# Mutating a minibinder against a bacterial diphosphokinase

The target, 2-amino-4-hydroxy-6-hydroxymethyldihydropteridine diphosphokinase: MIQAYLGLGSNIGDRESQLNDAIKILNEYDGINVSNISPIYETAPVGYTEQPNFLNLCVEIQTTLTVLQLLECCLKTEECLHRIRKERWGPRTLDVDILLYGEEMIDLPKLSVPHPRMNERAFVLIPLNDIAANVVEPRSKLKVKDLVFVDDSVKRYK

The starting 65-residue minibinder: QPSYYYKQYEEYLKEVKEFVEKAKRGEASKKEIKNVINFIEDIQRKFGVEDPTFNFFIEELKKLQ

The two are predicted to dock like this:
């Protein structure tokens, strides 16, 4: 059993409902148990005011899946919600990203977990800090609470 | 054998390549072009990569806007 963290984001349509639907779908996979959910945050788009704001949250899971199997579940969850939309290249309904997979560093061809630039993203770190403050980020070897920073573009939504 | 994620990644590359060729023929809207650029950025974020092929496609699409 491995404790992992996922980042979820949505910026088009009923953003909150899509996040909730994604969490439900994820929790229904064999080998995934959602054990904690962060508050929702709203992130203002930088430079472009015509796009809707993102809603972001983080999810803690307990999993028996390998990182590759977990990635497959993330991709299938995104595709499930995208199938509701009629435009092939339309705005993305949902993003589901693996943030942390235990304390492991995974560097495979065409896959890096944690993302090498995760520590630069307030929309990741702020909700992650709500549920994982004492978790060690394996690339920096720092706890999430020591990585998180103030960013006025990321505000509590609920 | 290539893993499942590799096959998915390669399918994304193929689909984007086909779209870029369509866009170069003038058969894509500016909205579609922006959407595909965002899709590429999302894929690179999700997989934690900076893929030179995807970066080349982004530059080609930006020229068409």
């Amino acid at each position: 059993m491995i404790q992992a963290y996922l980042g979820l984001g949505s910026n088009i349509g009923d953003r909150e409902s899509q996040l909730n639907d994604a969490i439900k779908i994820l929790n229904e996979y064999d080998g995934i148990n959602v054990s904690n959910i962060s508050p929702i945050y709203e992130t203002a788009p930088v430079g472009y005011t015509e796009q809707p704001n993102f809603l972001n949250l983080c999810v803690e899971i307990q999993t028996t899946l390998t990182v590759l199997q977990l990635l497959e579940c993330c991709l299938k969850t995104e595709e499930c919600l995208h199938r509701i939309r009629k435009e092939r290249w339309g705005p993305r309904t949902l993003d589901v990203d693996i943030l942390l997979y235990g304390e492991e560093m995974i560097d495979l061809p065409k896959l890096s977990v944690p993302h090498p630039r995760m520590n630069e993203r307030a929309f990741v770190l702020i909700p992650l800090n709500d549920i994982a403050a004492n978790v060690v980020e394996p690339r920096s070897k720092l706890k999430v609470k020591d990585l998180v920073f103030v960013d006025d573009s990321v505000k509590r939504y609920k | 054998q290539p893993s499942y994620y590799y096959k998915q990644y390669e399918e994304y590359l193929k689909e984007v390549k086909e779209f870029v060729e369509k866009a170069k023929r003038g058969e894509a809207s500016k909205k579609e072009i922006k959407n595909v650029i965002n899709f590429i950025e999302d894929i690179q974020r999700k997989f934690g990569v900076e893929d030179p092929t995807f970066n080349f496609f982004i530059e080609e699409l930006k020229k068409l806007q």

The site on the target combined a helical face bearing Leu68, Leu71 and Leu75, a loop carrying Arg88 and Trp89, an acidic strand with Asp95 and Asp97, and the stretch from Pro109 to Arg121. The binder approached it mainly through its first two helices.

All structures and outcomes here were computed, and none was confirmed by experiment. Each mutant was built from, and compared with, the best design up to that point, called the incumbent. Mutations always refer to the binder.

## 1. Tyr4Arg/Asn38Leu

Predicted binding was reduced. Tyr4, in helix 1, had rested against target Glu72, while Asn38, in helix 2, had grazed target Gln51. Arginine might seem a natural partner for glutamate, but the mutant could not be placed reliably, so no such pairing could be established. The starting design remained the incumbent.

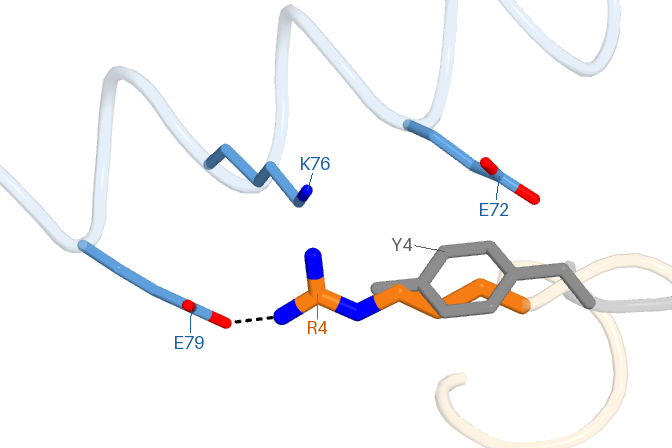
Tyr4Arg near target Glu72, Lys76 and Glu79, with the old side chain gray, the new one orange and target residues blue. Each close-up shows one of several predicted models, with close polar atoms joined by dashes; the description keeps to bonds found in a majority of the models.

## 2. Tyr4Trp/Tyr5Arg

This pair reduced predicted binding and was discarded. Besides the Tyr4 contact with target Glu72, it altered Tyr5, which had nestled among target Leu68, Leu71, Lys110 and Leu111 and hydrogen-bonded to the Pro109 backbone. A positive charge plausibly suited that largely nonpolar patch poorly, although the new pose was uncertain and tryptophan may have contributed.

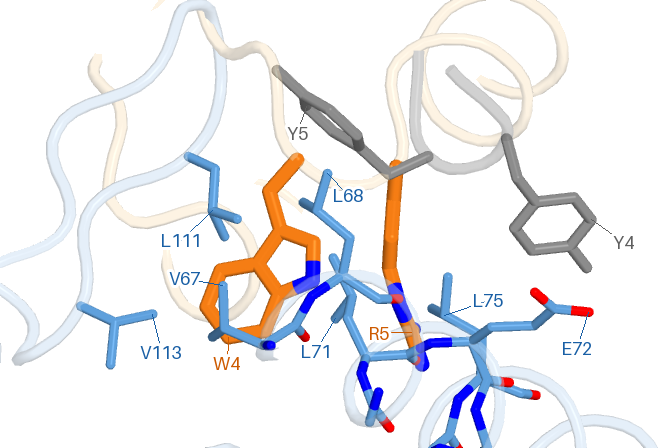
Tyr4Trp/Tyr5Arg laid onto the earlier pose, near target Leu68, Leu71, Glu72, Leu75 and Leu111.

## 3. Ser3Tyr/Lys34Tyr

Predicted binding fell, leaving the incumbent in place. Ser3, ahead of helix 1, had only brushed target Leu68, and Lys34, in helix 2, had skimmed target Tyr48 and Glu50. Such marginal contacts did not explain the loss, and the larger rings had no dependable modelled position.

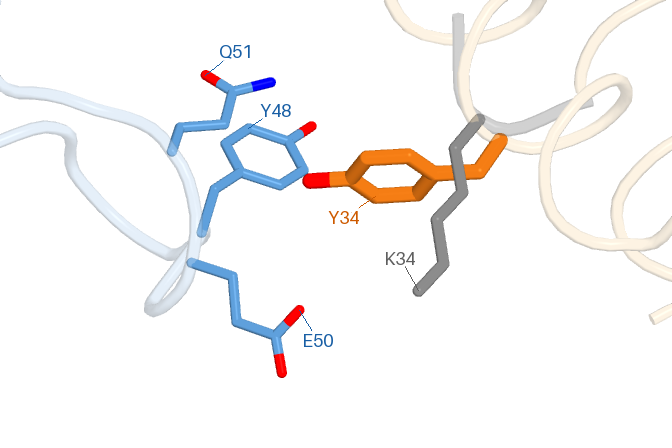
Lys34Tyr beside target Tyr48, Glu50 and Gln51.

## 4. Tyr9Leu/Lys34Glu

The mutant was rejected with reduced predicted binding. Tyr9, in helix 1, had lain against target Lys110, whose long hydrocarbon stem can support a ring. Leucine may have covered it less well, or Glu34 may have been repelled by target Glu50. Without a trustworthy pose, both remained conjectures.

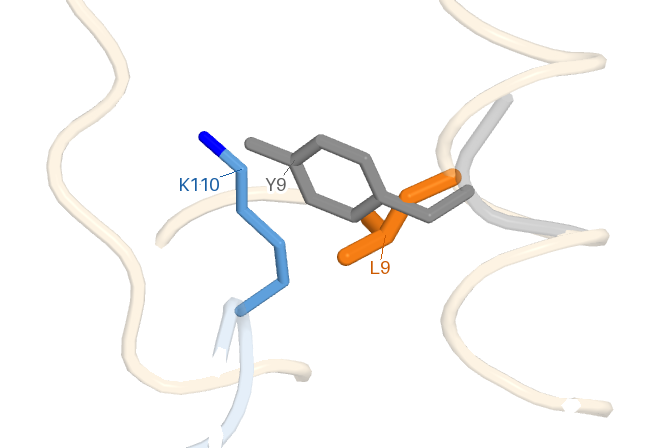
Tyr9Leu laid onto the earlier pose, beside target Lys110.

## 5. Ser3Pro/Lys22Glu

Predicted binding improved, and this mutant became the incumbent. Pro3 grazed target Leu68 much as serine had. In helix 1, Lys22 had lacked a consistent partner, whereas Glu22 formed a salt bridge with target Arg88. That charge reversal was the likelier source of the gain, though it was not tested alone. Binder Asn35 meanwhile stopped leaning on target Trp89, and binder Phe47 left target Lys110.

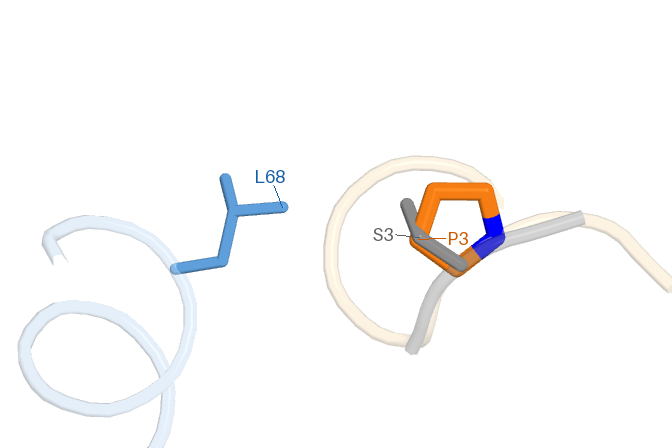
Ser3Pro next to target Leu68.

## 6. Tyr4Gln/Phe47Leu

Predicted binding was greatly reduced, and neither mutation was kept. Tyr4 had covered target Glu72 and Leu75. Phe47, at the end of helix 2, had touched target Leu71 while its backbone hydrogen-bonded to that of target Ser112. Removing both rings may have stripped too much cover from the helical face, but no credible pose emerged to show it.

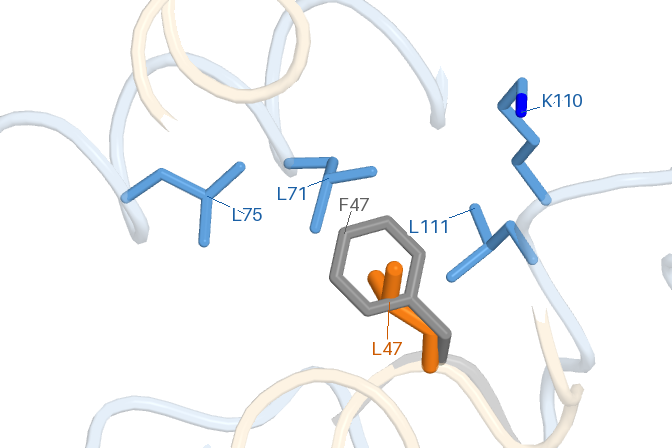
Phe47Leu among target Leu71, Leu75, Lys110 and Leu111.

## 7. Glu32His/Lys46Gly

A large reduction in predicted binding ruled out this helix 2 pair. Glu32 had scarcely reached target Trp89. Lys46, however, had laid its stem on target Leu75, formed salt bridges with Glu78 and Asp97, and hydrogen-bonded to the Val96 backbone. Glycine can supply none of these side-chain interactions and tends to weaken helices, making it the probable cause, although the mutant's placement was unresolved.

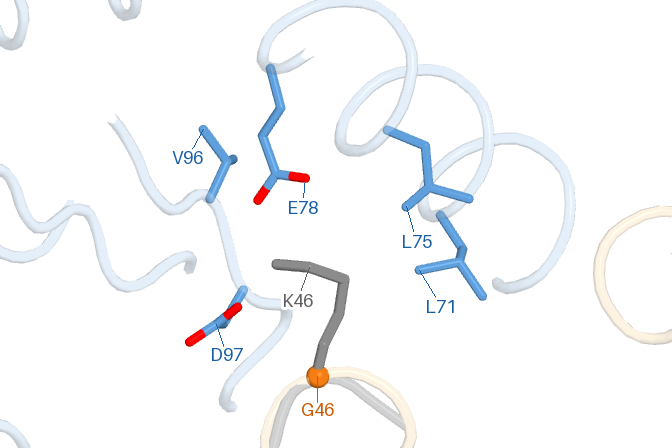
Lys46Gly laid onto the earlier pose, near target Leu75, Glu78, Val96 and Asp97.

## 8. Tyr6Leu/Glu41Phe

These mutations improved predicted binding and were carried forward. Leu6, in helix 1, kept the tyrosine's contacts with target Pro109 and Lys110, so a ring was not required there. Position 41, in helix 2, had no regular partner before or after. The mutated residues' contacts did not explain the gain, but elsewhere binder Tyr4 reached target Lys76 and binder Glu32 settled against target Trp89.

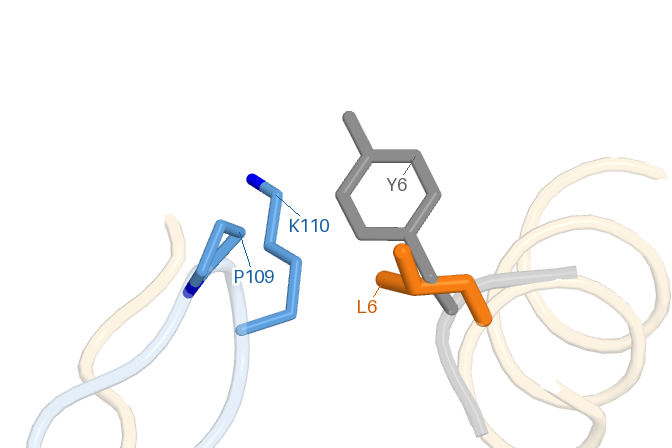
Tyr6Leu against target Pro109 and Lys110.

## 9. Tyr5Gly/Phe39Thr

Predicted binding dropped sharply, so the incumbent stood. Tyr5 had filled the patch formed by target Leu68, Leu71 and Leu111, and Phe39, in helix 2, had lain against target Trp89 and Arg92. The much smaller replacements presumably left both surfaces uncovered. The pose was too uncertain to confirm this, and the two effects could not be separated.

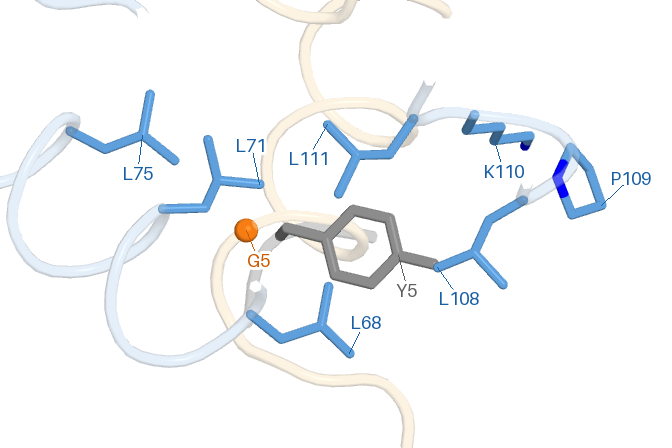
Tyr5Gly near target Leu68, Leu71, Pro109 and Leu111.

## 10. Glu18Asp/Phe47Leu

Predicted binding was greatly reduced, and the pair was dropped. Glu18, in helix 1, had formed a salt bridge with target Arg88, which the shorter aspartate lost. Leu47 retained target Leu71 and the backbone bond to Ser112 but gave up Leu75, while binder Tyr5 gained target Lys110. Phe47Leu had now appeared in two large reductions, though with a different companion mutation each time that could share the blame.

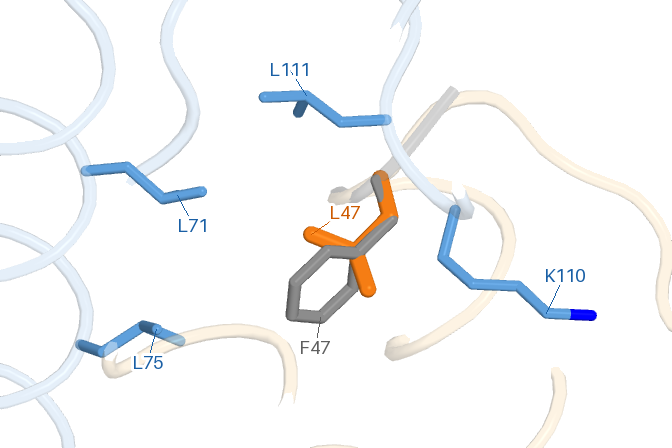
Phe47Leu with target Leu71, Leu75, Lys110 and Leu111.

## 11. Asn38Arg/Phe47Tyr

This mutant showed reduced predicted binding and was not retained. Asn38 had touched only target Gln51. Arg38 added contact with target Phe54, hydrogen bonds to Asn11 and the Arg92 backbone, and a salt bridge with Asp95. Tyr47 kept its backbone bond but moved from target Leu71 and Leu75 to Lys110.

Binder Tyr4, Gln8 and Lys46 also lost contact with target Lys76, Leu75 and Glu78, respectively, although Lys46 gained Leu71. Loosening along the helical face may have outweighed the new polar bonds, which must compete with water.

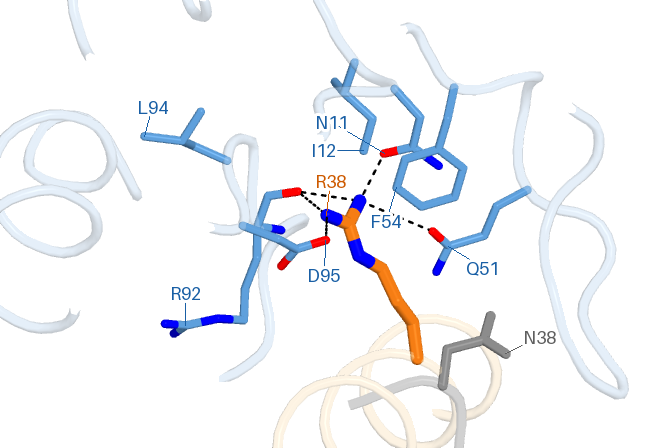
Asn38Arg among target Asn11, Gln51, Phe54, Arg92 and Asp95.

## 12. Tyr9Asp/Phe47Trp

Predicted binding suffered a large reduction, and the incumbent was kept. Tyr9 had rested on target Lys110, and Phe47 on target Leu71 and Leu75. Aspartate offered a complementary charge but little packing surface, and tryptophan may have been too bulky. Neither idea could be checked, because the complex was not modelled with confidence.

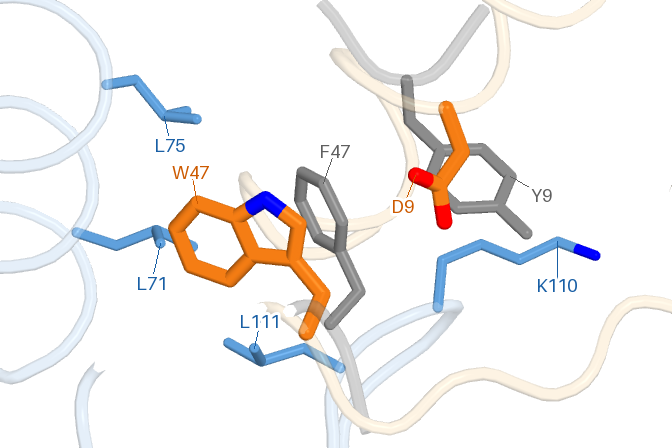
Tyr9Asp/Phe47Trp laid onto the earlier pose, near target Leu71, Leu75, Lys110 and Leu111.

## 13. Lys7Gln/Gln44Phe

Predicted binding improved, giving a new incumbent. Position 7, in helix 1, had no persistent target contact with either residue. In helix 2, Gln44 had grazed target His115, whereas Phe44 hydrogen-bonded to it through the binder's backbone.

Binder Val49 gained target Leu111, while binder Lys46 lost packing against target Glu78 and binder Gly48 lost its bond to target Ser112. Since the new ring made no evident contact, a small shift in seating may have been responsible.

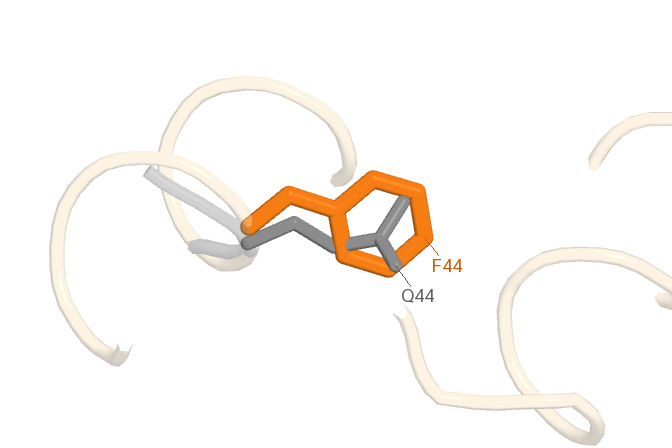
Gln44Phe, with no target residue close enough to be drawn.

## 14. Phe41Asp/Phe56Glu

Predicted binding was essentially unchanged, so the incumbent stayed. Phe41 had by now come to rest on target Tyr48, which Asp41 only brushed. Position 56, in helix 3, remained without a steady partner. Binder Asn38 gained target Gln51, and binder Gly48 recovered its bond to target Ser112. Either these offset the loss or the ring at 41 contributed little.

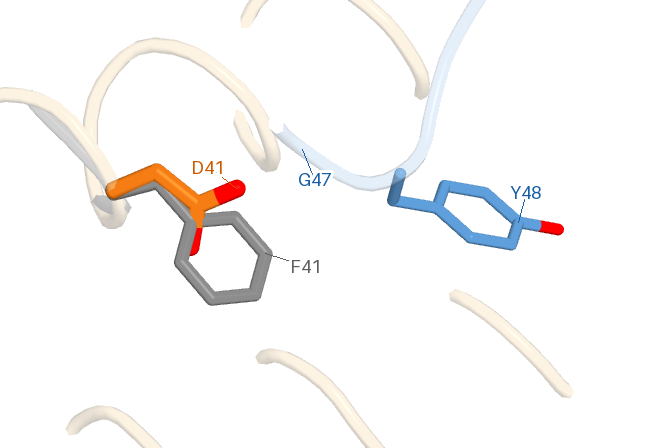
Phe41Asp beside target Gly47 and Tyr48.

## 15. Arg45Asp/Phe47Ser

This pair left predicted binding about unchanged and was not adopted. Arg45, in helix 2, had formed salt bridges with target Asp95 and Asp97. Asp45 paired instead with target Arg117 and Arg121, and its backbone bonded to His115. Ser47 exchanged target Leu75 and the Ser112 bond for Lys110.

Elsewhere, binder Tyr5 gained target Lys110 and Tyr12 bonded to target Glu79, while binder Phe44, Lys46 and Val49 each gave up a contact. Position 45 evidently lay within reach of both acidic and basic partners. A ring at 47 was dispensable in this setting, perhaps because the new pairings compensated.

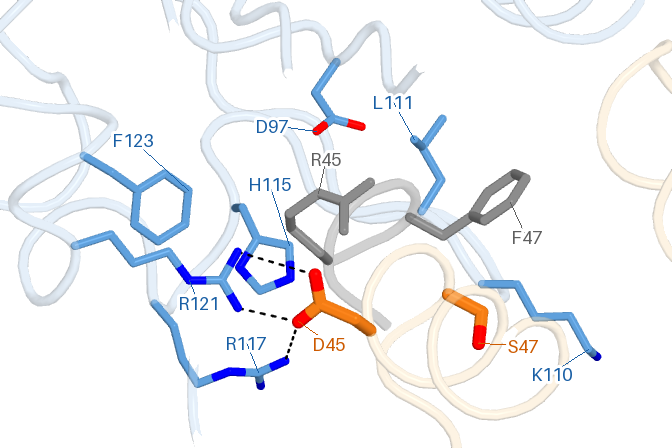
Arg45Asp/Phe47Ser near target Asp97, Lys110, His115, Arg117 and Arg121.

## 16. Phe19Val/Glu22Asp

Predicted binding was reduced, and the mutant was set aside. In helix 1, Val19 still touched target Trp89, as Phe19 had, and Asp22 preserved the salt bridge with target Arg88. Binder Asn38 even gained target Gln51. The contacts alone did not explain the loss, though shorter side chains may have met the same partners less snugly.

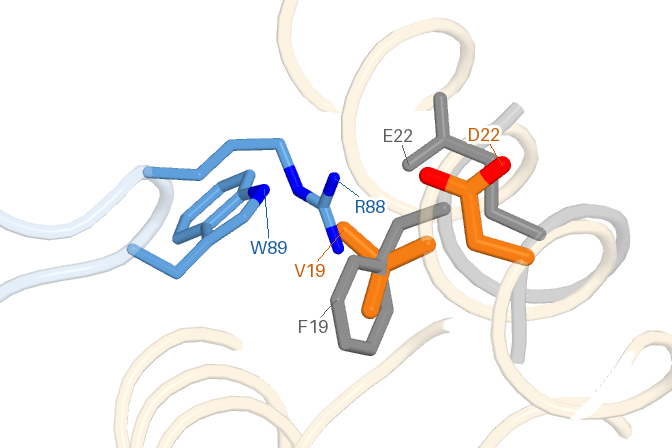
Phe19Val/Glu22Asp against target Arg88 and Trp89.

## The final design

The best design was mutant 13, which carried Ser3Pro/Tyr6Leu/Lys7Gln/Lys22Glu/Glu41Phe/Gln44Phe. Its predicted binding was greatly improved over the start, and its interface was modelled with confidence.

Its sequence: QPPYYLQQYEEYLKEVKEFVEEAKRGEASKKEIKNVINFIFDIFRKFGVEDPTFNFFIEELKKLQ

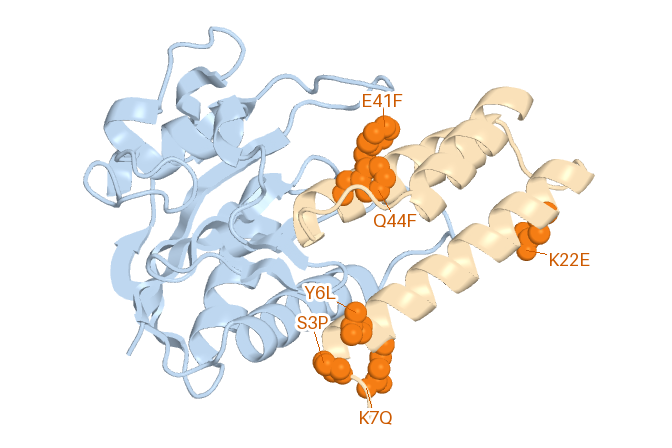
The final complex, with the target pale blue, the binder pale orange and side chains that differ from the start as orange spheres.

## What the predictions favored for this target

Because mutations came in pairs, preferences at single positions remained inferences. The predictions favored broad rings on the target's nonpolar surfaces: binder Tyr4 and Tyr5 on the helical face, Tyr9 on target Lys110, and Phe19 and Phe39 on target Trp89. Leucine sufficed at binder position 6. Phenylalanine was the safest choice at 47, over target Leu75, since mutants with leucine, tyrosine or tryptophan fared worse and serine broke even only alongside Asp45.

Charges were favored where they could reach their partners. Binder Glu18 and Glu22 met target Arg88, and Lys46 linked target Glu78 and Asp97. Position 45 could use arginine toward target Asp95 and Asp97 or, together with Ser47, aspartate toward Arg117 and Arg121. In the following loop, binder Glu50 and Asp51 paired with target Arg117 and Lys110.

The predictions discouraged shrinking the main rings or putting charges in their place, shortening the glutamates facing target Arg88, removing binder Lys46, and gaining polar bonds at the expense of packing on the helical face.